The target is the group-specific protein from Bacillus, possibly a single domain of it, and the binder is a nanobody. The site poses a mixed problem: greasy patches lie between charged side chains, across two helices and the loop joining them. A binder must cover the first without burying the second unpaired. All structures and binding effects here are model predictions, not experimental findings.

Target sequence: MSKNANVLLSQIEIVIEITKNKQKEKEDPFYEDLLKRLNRLANYLQSNDYTNDGLESRRIKGAVRAYTDTGLVKSFDDPLLIELDKLETMLNEN
Starting nanobody, the first parent sequence: QVQLQESGGGLVQPGGSLRLSCAASGSLSGVIFVGWYRQVPGKERELVATIMLNGQTNFADSARGRFTISRGNAKNTVYLQMNNLKPEDTAVYYCWSFELNGGPIETWGQGTQVTVSS

Here is the predicted structure of the unmutated complex.
Amino acid sequence: MSKNANVLLSQIEIVIEITKNKQKEKEDPFYEDLLKRLNRLANYLQSNDYTNDGLESRRIKGAVRAYTDTGLVKSFDDPLLIELDKLETMLNEN
Amino acid sequence: QVQLQESGGGLVQPGGSLRLSCAASGSLSGVIFVGWYRQVPGKERELVATIMLNGQTNFADSARGRFTISRGNAKNTVYLQMNNLKPEDTAVYYCWSFELNGGPIETWGQGTQVTVSS
Repeated sequence: MSKNANVLLSQIEIVIEITKNKQKEKEDPFYEDLLKRLNRLANYLQSNDYTNDGLESRRIKGAVRAYTDTGLVKSFDDPLLIELDKLETMLNEN
Repeated sequence: QVQLQESGGGLVQPGGSLRLSCAASGSLSGVIFVGWYRQVPGKERELVATIMLNGQTNFADSARGRFTISRGNAKNTVYLQMNNLKPEDTAVYYCWSFELNGGPIETWGQGTQVTVSS
């Protein structure tokens, strides 16, 4: 594995924090569901010496496209858009 | 990888209209935003209007109510309709696209001059 779980966890926490701020500004089922998926992935990564079999990672796959389809994105510099793309890219490597 | 080519700029009197066109050399299907920026010499480029793949649009305050943005039916062209033009709209207008693939990827056209003067 070319990247370690600590790098992934750091990025997940960044995305969680941004998503919480978005939900605080405007409640939406998309943010609530994304937070659940991110927390599950973070817990999984912290809980064991795992092989990356892709189960919890698949719960995040496609999230950028799903977000852009919601109508919640207002600007290209939306921090959730940027950091979620970074996370999704990290999860697709290897 | 997308290349953008603007057209439709020119000289127009105050109160007039212009329609800018942006033709893409490739598919825009992977592009999240397409839009227009403008730049007055000595100032930074400023966003004018954007359109998302799902049709959602956004406008700078200076353009709201006077400008519209649309996609052509061919899907590789984006239009900026500018009405009630004012001298302060004088600028070079750039077509711009934005996509994400492990980070932001921006593409810019070469620019087209719009001059609003009597």

On the target, V64, R65, T68 and D69 lie on one helix, and L81, I82, D85, K86 and T89 on another. G71, V73, S75 and F76 belong to the loop region between them. The nanobody's CDR1 and CDR2 mostly faced T68 and the loop, while CDR3 reached from F76 to D85 and T89. Each candidate was compared with the parent sequence, and replaced it only if predicted to bind better.

### I32R + G102A + G103M

I32, in CDR1, packed against target T68. In CDR3, the backbone of G102 hydrogen-bonded to D85 and T89, and that of G103 to D85. This candidate was predicted to diminish binding greatly. The model found no placement it trusted, so new contacts cannot be read. Added bulk at the two glycines may have disturbed a close fit, though the three changes cannot be separated.

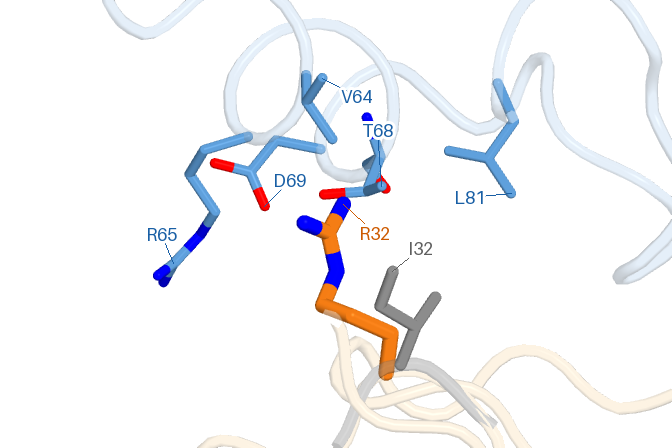
I32R, with the old side chain in gray, the new one in orange and target residues V64, R65, T68, D69 and L81 in blue, laid onto the earlier pose. Dashes in these pictures mark polar contacts in a single prediction; only those that persist from model to model count as bonds in the text.

### N58T + L100H + N101F

The side chain of N58, in CDR2, hydrogen-bonded to the backbone of target K74. In CDR3, L100 packed on L81 and D85, and N101 only grazed D85. A large predicted loss of binding followed, again without a reliable pose. One possible reason is that histidine, more polar than leucine, suited the greasy surface of L81 less well.

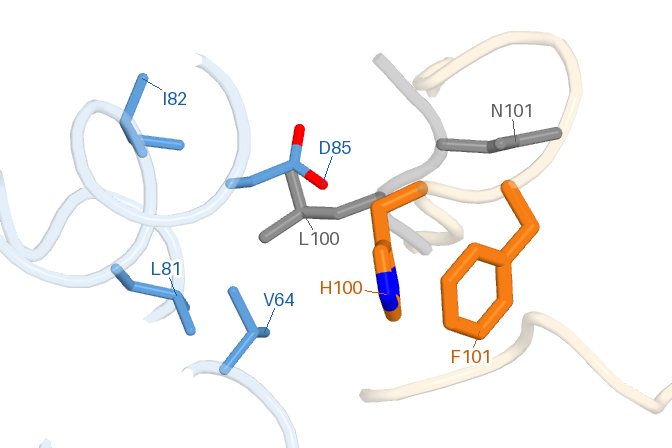
L100H and N101F beside target residues V64, L81, I82 and D85, laid onto the earlier pose.

### W96K + G102H + G103D

W96, in CDR3, packed on target F76; G102 and G103 made the backbone hydrogen bonds to D85 already described. Together, these changes were predicted to diminish binding severely, and the interface could not be placed with confidence. G103D probably set a negative charge near the like charge of D85, but its share of the loss is unknown.

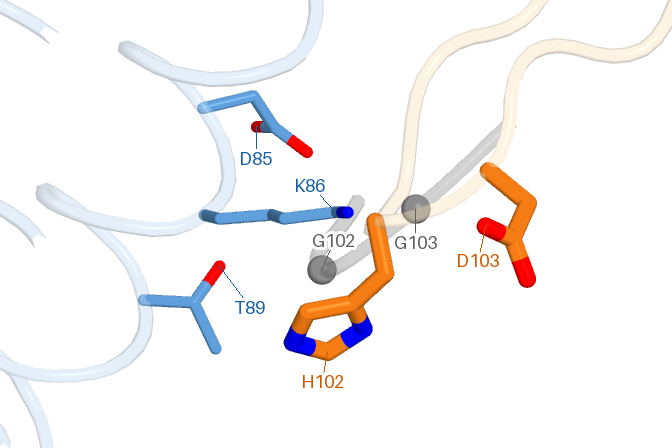
G102H and G103D near target residues D85, K86 and T89.

### N58D

This single change returned to N58, whose side chain hydrogen-bonded to the backbone of K74 on the target. It was predicted to boost binding, and N58D was carried into the parent sequence. Curiously, D58 held no steady contact, so the contacts do not explain the gain. A negative charge in the neighborhood of the positive K74 may have helped.

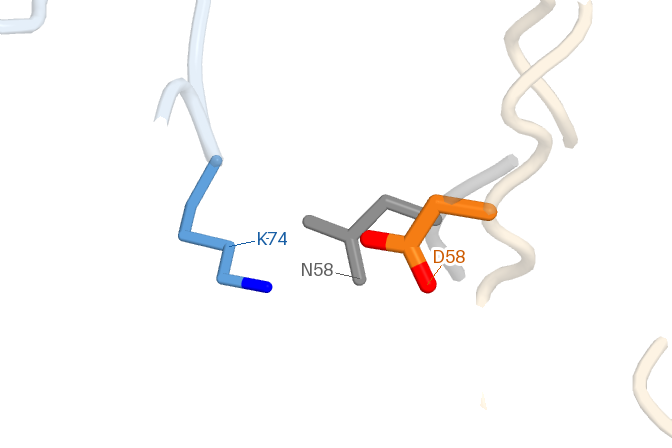
N58D beside target residue K74.

### N54L + E106Y

N54, in CDR2, used its side chain to hydrogen-bond to the backbone of target T68, while E106, in CDR3, made only slight contact with F76. The pair was predicted to diminish binding by a wide margin, with no dependable pose to inspect. Leucine cannot form the side-chain hydrogen bond that asparagine made, a likely cost, although E106Y may have contributed.

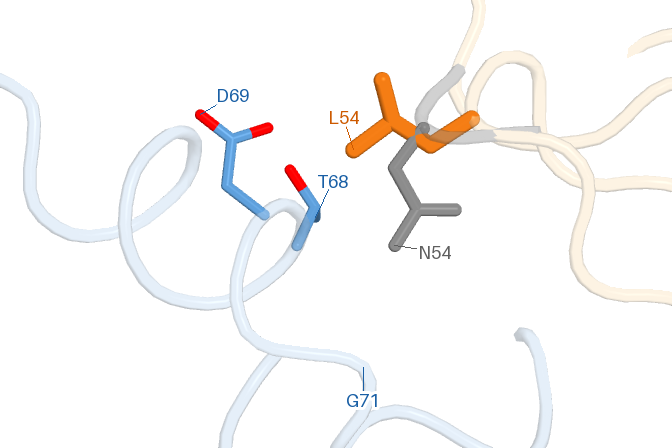
N54L beside target residues T68, D69 and G71.

### F33N

F33, in CDR1, packed on V73, S75 and F76 in the target's loop region. Changing it alone was predicted to diminish binding greatly, and the model lost its confident view of the complex. Here the loss belongs to one position. Asparagine is smaller and polar, so it probably could not replace the greasy, aromatic surface that phenylalanine offered F76.

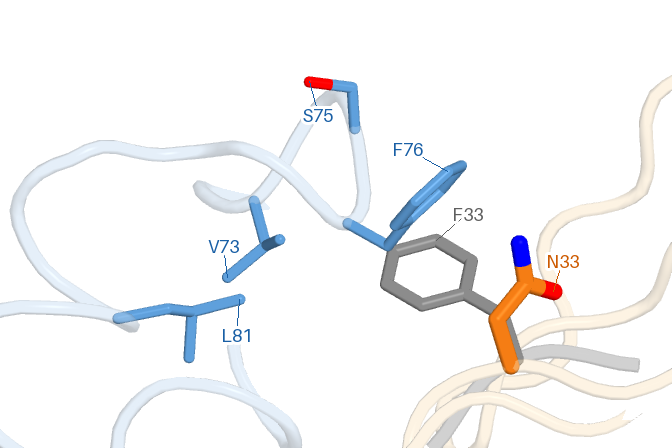
F33N beside target residues V73, S75, F76 and L81.

### F98T + P104L + E106V

All three residues sit in CDR3. F98 packed on target F76, P104 lightly touched I82, and E106 lightly touched F76. Binding was predicted to fall sharply, and no trustworthy arrangement emerged. Threonine's smaller, more polar side chain would be expected to cover F76 poorly, but the candidate does not show which change did the damage.

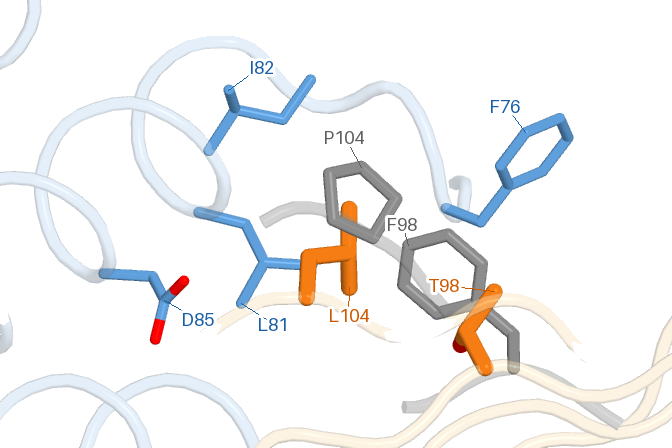
F98T and P104L beside target residues F76, L81, I82 and D85.

### L53I + G103S

L53, in CDR2, packed on target R65, and the backbone of G103, in CDR3, hydrogen-bonded to D85. The two changes together were predicted to boost binding, and both entered the parent sequence. I53 packed on T68 as well as R65, while S103 kept the backbone bond to D85. Elsewhere, P104 gained packing on I82 and I32 lost its packing on T68. The extra nonpolar contact from I53 may have helped, but the pair was not separated.

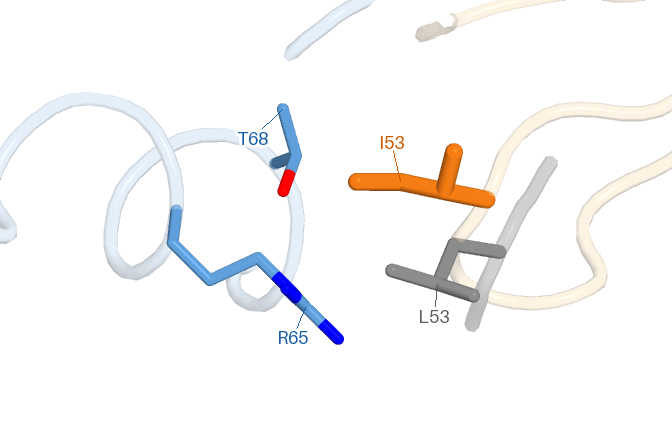
L53I beside target residues R65 and T68.

### F98I + L100S

In CDR3, F98 packed on target F76 and L100 on L81 and D85. This candidate was predicted to diminish binding greatly, and its pose was too uncertain to describe. Isoleucine stayed greasy but lacked an aromatic ring, and serine was both smaller and more polar than leucine. Either difference could have weakened the packing.

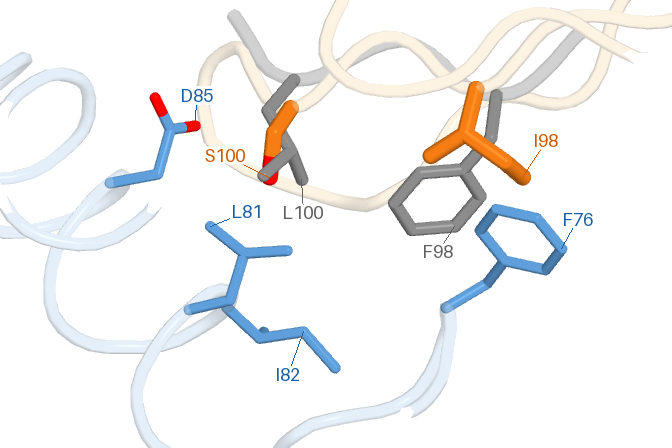
F98I and L100S beside target residues F76, L81, I82 and D85.

### F98L + L100N + G102N

The same two packing residues changed again, F98 against target F76 and L100 against L81 and D85, along with G102, whose backbone hydrogen-bonded to D85 and T89. The predicted drop in binding was large, and the model offered no firm pose. Polar asparagine in place of L100 was probably a poor match for L81, though the other changes may matter equally.

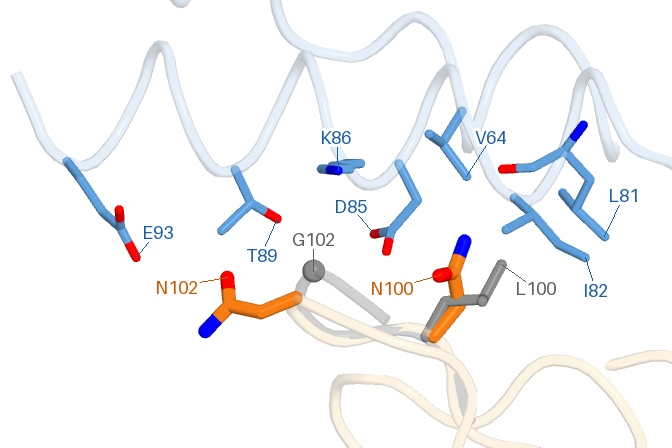
L100N and G102N beside target residues V64, L81, I82, D85, K86, T89 and E93, laid onto the earlier pose.

### W96R + N101S

W96 packed on target F76, and N101 skimmed D85 and T89, both from CDR3. The candidate was predicted to diminish binding greatly, this time with contacts that could be read. R96 still packed on F76 and S101 still skimmed the same two residues, but Q56, in CDR2, lost its side-chain hydrogen bond to the backbone of V73. Arginine probably made a weaker partner for F76 because it is charged and not aromatic.

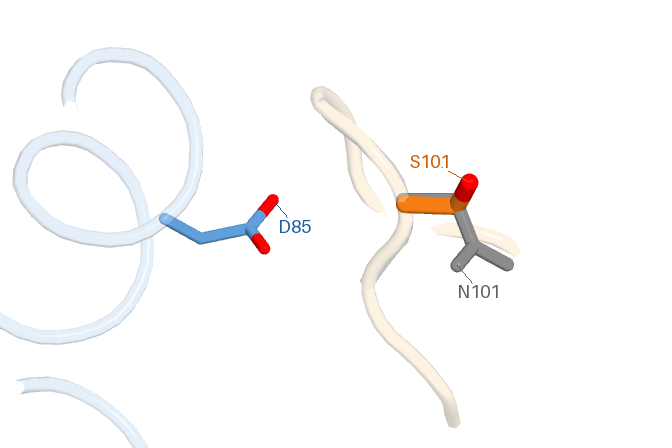
N101S beside target residue D85.

### M52L

M52, in CDR2, packed on T68 and V73 of the target. Swapping it for leucine was predicted to leave binding about the same, so the parent sequence kept methionine. L52 held on to V73 but no longer packed on T68. Both side chains are nonpolar and of similar size, which may be why the change mattered so little.

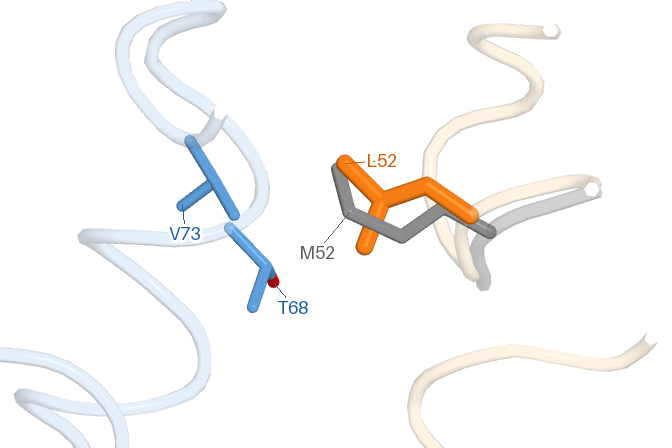
M52L beside target residues T68 and V73.

### V31A + E99F + N101R

V31, in CDR1, and E99, in CDR3, had no steady contact with the target, while N101 skimmed D85 and T89. As a set, these changes were predicted to boost binding, and all three joined the parent sequence. A31 and F99 still made no steady contact, R101 touched D85 and T89 as lightly as before, and Q56 lost its hydrogen bond to V73. The contacts therefore do not explain the gain; the positive charge of R101 near the negative D85 is one possible source.

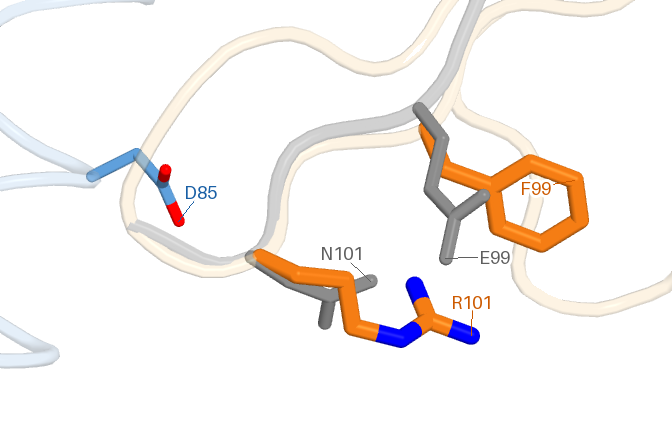
E99F and N101R, with target residue D85.

### F33I

F33, in CDR1, packed on target S75 and F76. Replacing it with isoleucine alone was predicted to diminish binding greatly. I33 still packed on F76 but lost S75. Since isoleucine is also greasy, hydrophobicity alone seems not to have been enough here; the aromatic ring probably mattered.

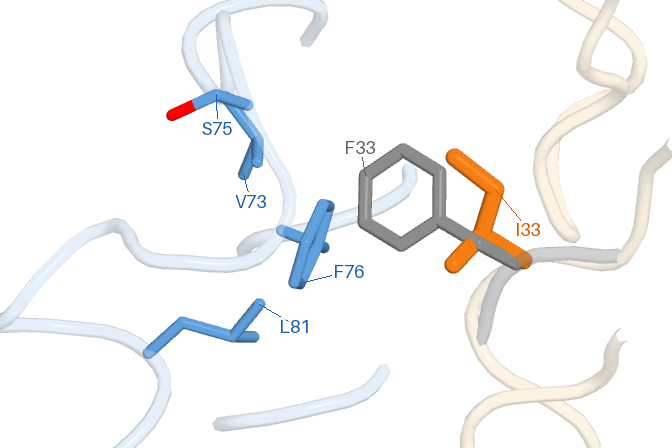
F33I beside target residues V73, S75, F76 and L81.

### G102R

The backbone of G102, in CDR3, hydrogen-bonded to target D85 and T89. This lone change was predicted to diminish binding severely. R102 packed on T89 and formed a salt bridge with E93, but its backbone bonds were gone, as was the one from S103 to D85. The new charge pairing apparently did not repay those losses, perhaps because so large a side chain crowded the site.

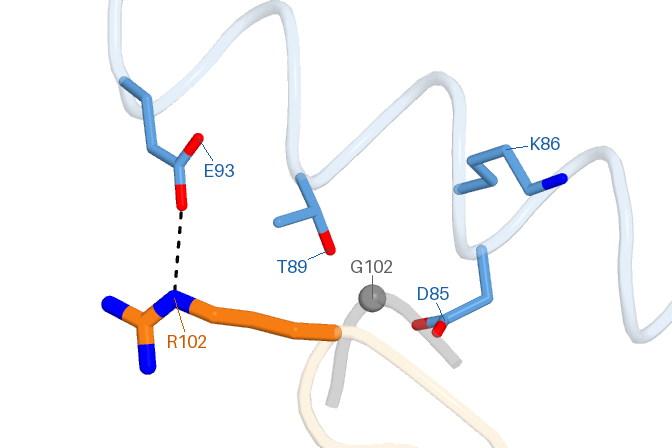
G102R beside target residues D85, K86, T89 and E93.

### G102K + P104V

G102 again supplied backbone hydrogen bonds to target D85 and T89, and P104, also in CDR3, packed on I82. The pair was predicted to diminish binding greatly, with no pose firm enough to interpret. Lysine, like arginine, is long and may not have fitted where glycine did, but P104V could share the blame.

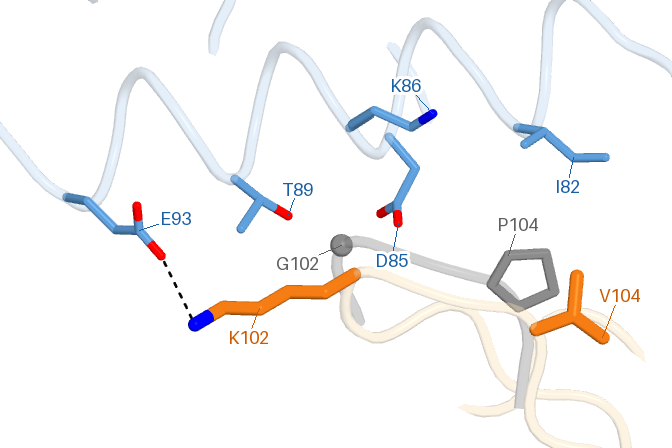
G102K and P104V beside target residues I82, D85, K86, T89 and E93.

### The final design

The best design carried V31A, L53I, N58D, E99F, N101R and G103S, and was predicted to bind far better than the starting nanobody.

Final sequence: QVQLQESGGGLVQPGGSLRLSCAASGSLSGAIFVGWYRQVPGKERELVATIMINGQTDFADSARGRFTISRGNAKNTVYLQMNNLKPEDTAVYYCWSFFLRGSPIETWGQGTQVTVSS

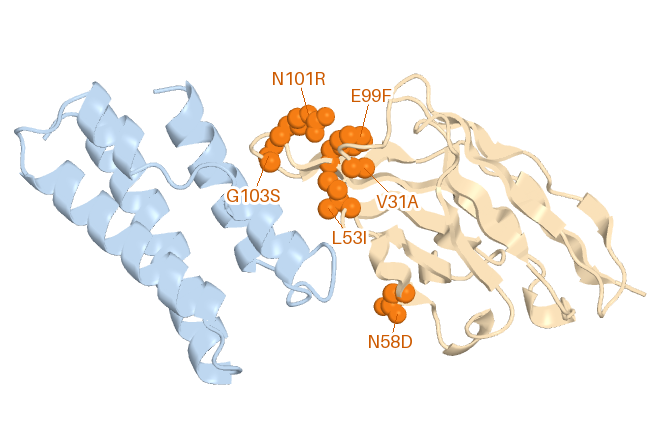
The whole final complex, with the target in pale blue, the binder in pale orange and the side chains that differ from the start as orange spheres.

### What this target wants from a binder

The predictions favored an aromatic cluster over target F76. F33 has the clearest support, since both polar and greasy replacements failed alone. W96 and F98 are best kept too, though their replacements were tested only alongside other changes. L100 should probably stay greasy against L81, with the same caution.

At D85 and T89, the backbone did the work. G102 is best left as glycine: arginine failed there alone, and every other substitution failed in company. Position 103 accepted serine, which kept its bond to D85, whereas aspartate and methionine appeared only in failed combinations.

In CDR2, position 52 needs a nonpolar side chain and tolerated methionine or leucine. Isoleucine at 53 suited R65 and T68, and N54 is worth keeping for its side-chain bond to the backbone of T68. Aspartate at 58 was favored on its own, without a contact to explain it. Arginine at 101 arrived in a favorable set, so its own value remains open.

Above all, the predictions advise against trading aromatic surface at F76 for charge or polarity, and against adding bulk at G102 in pursuit of a new salt bridge.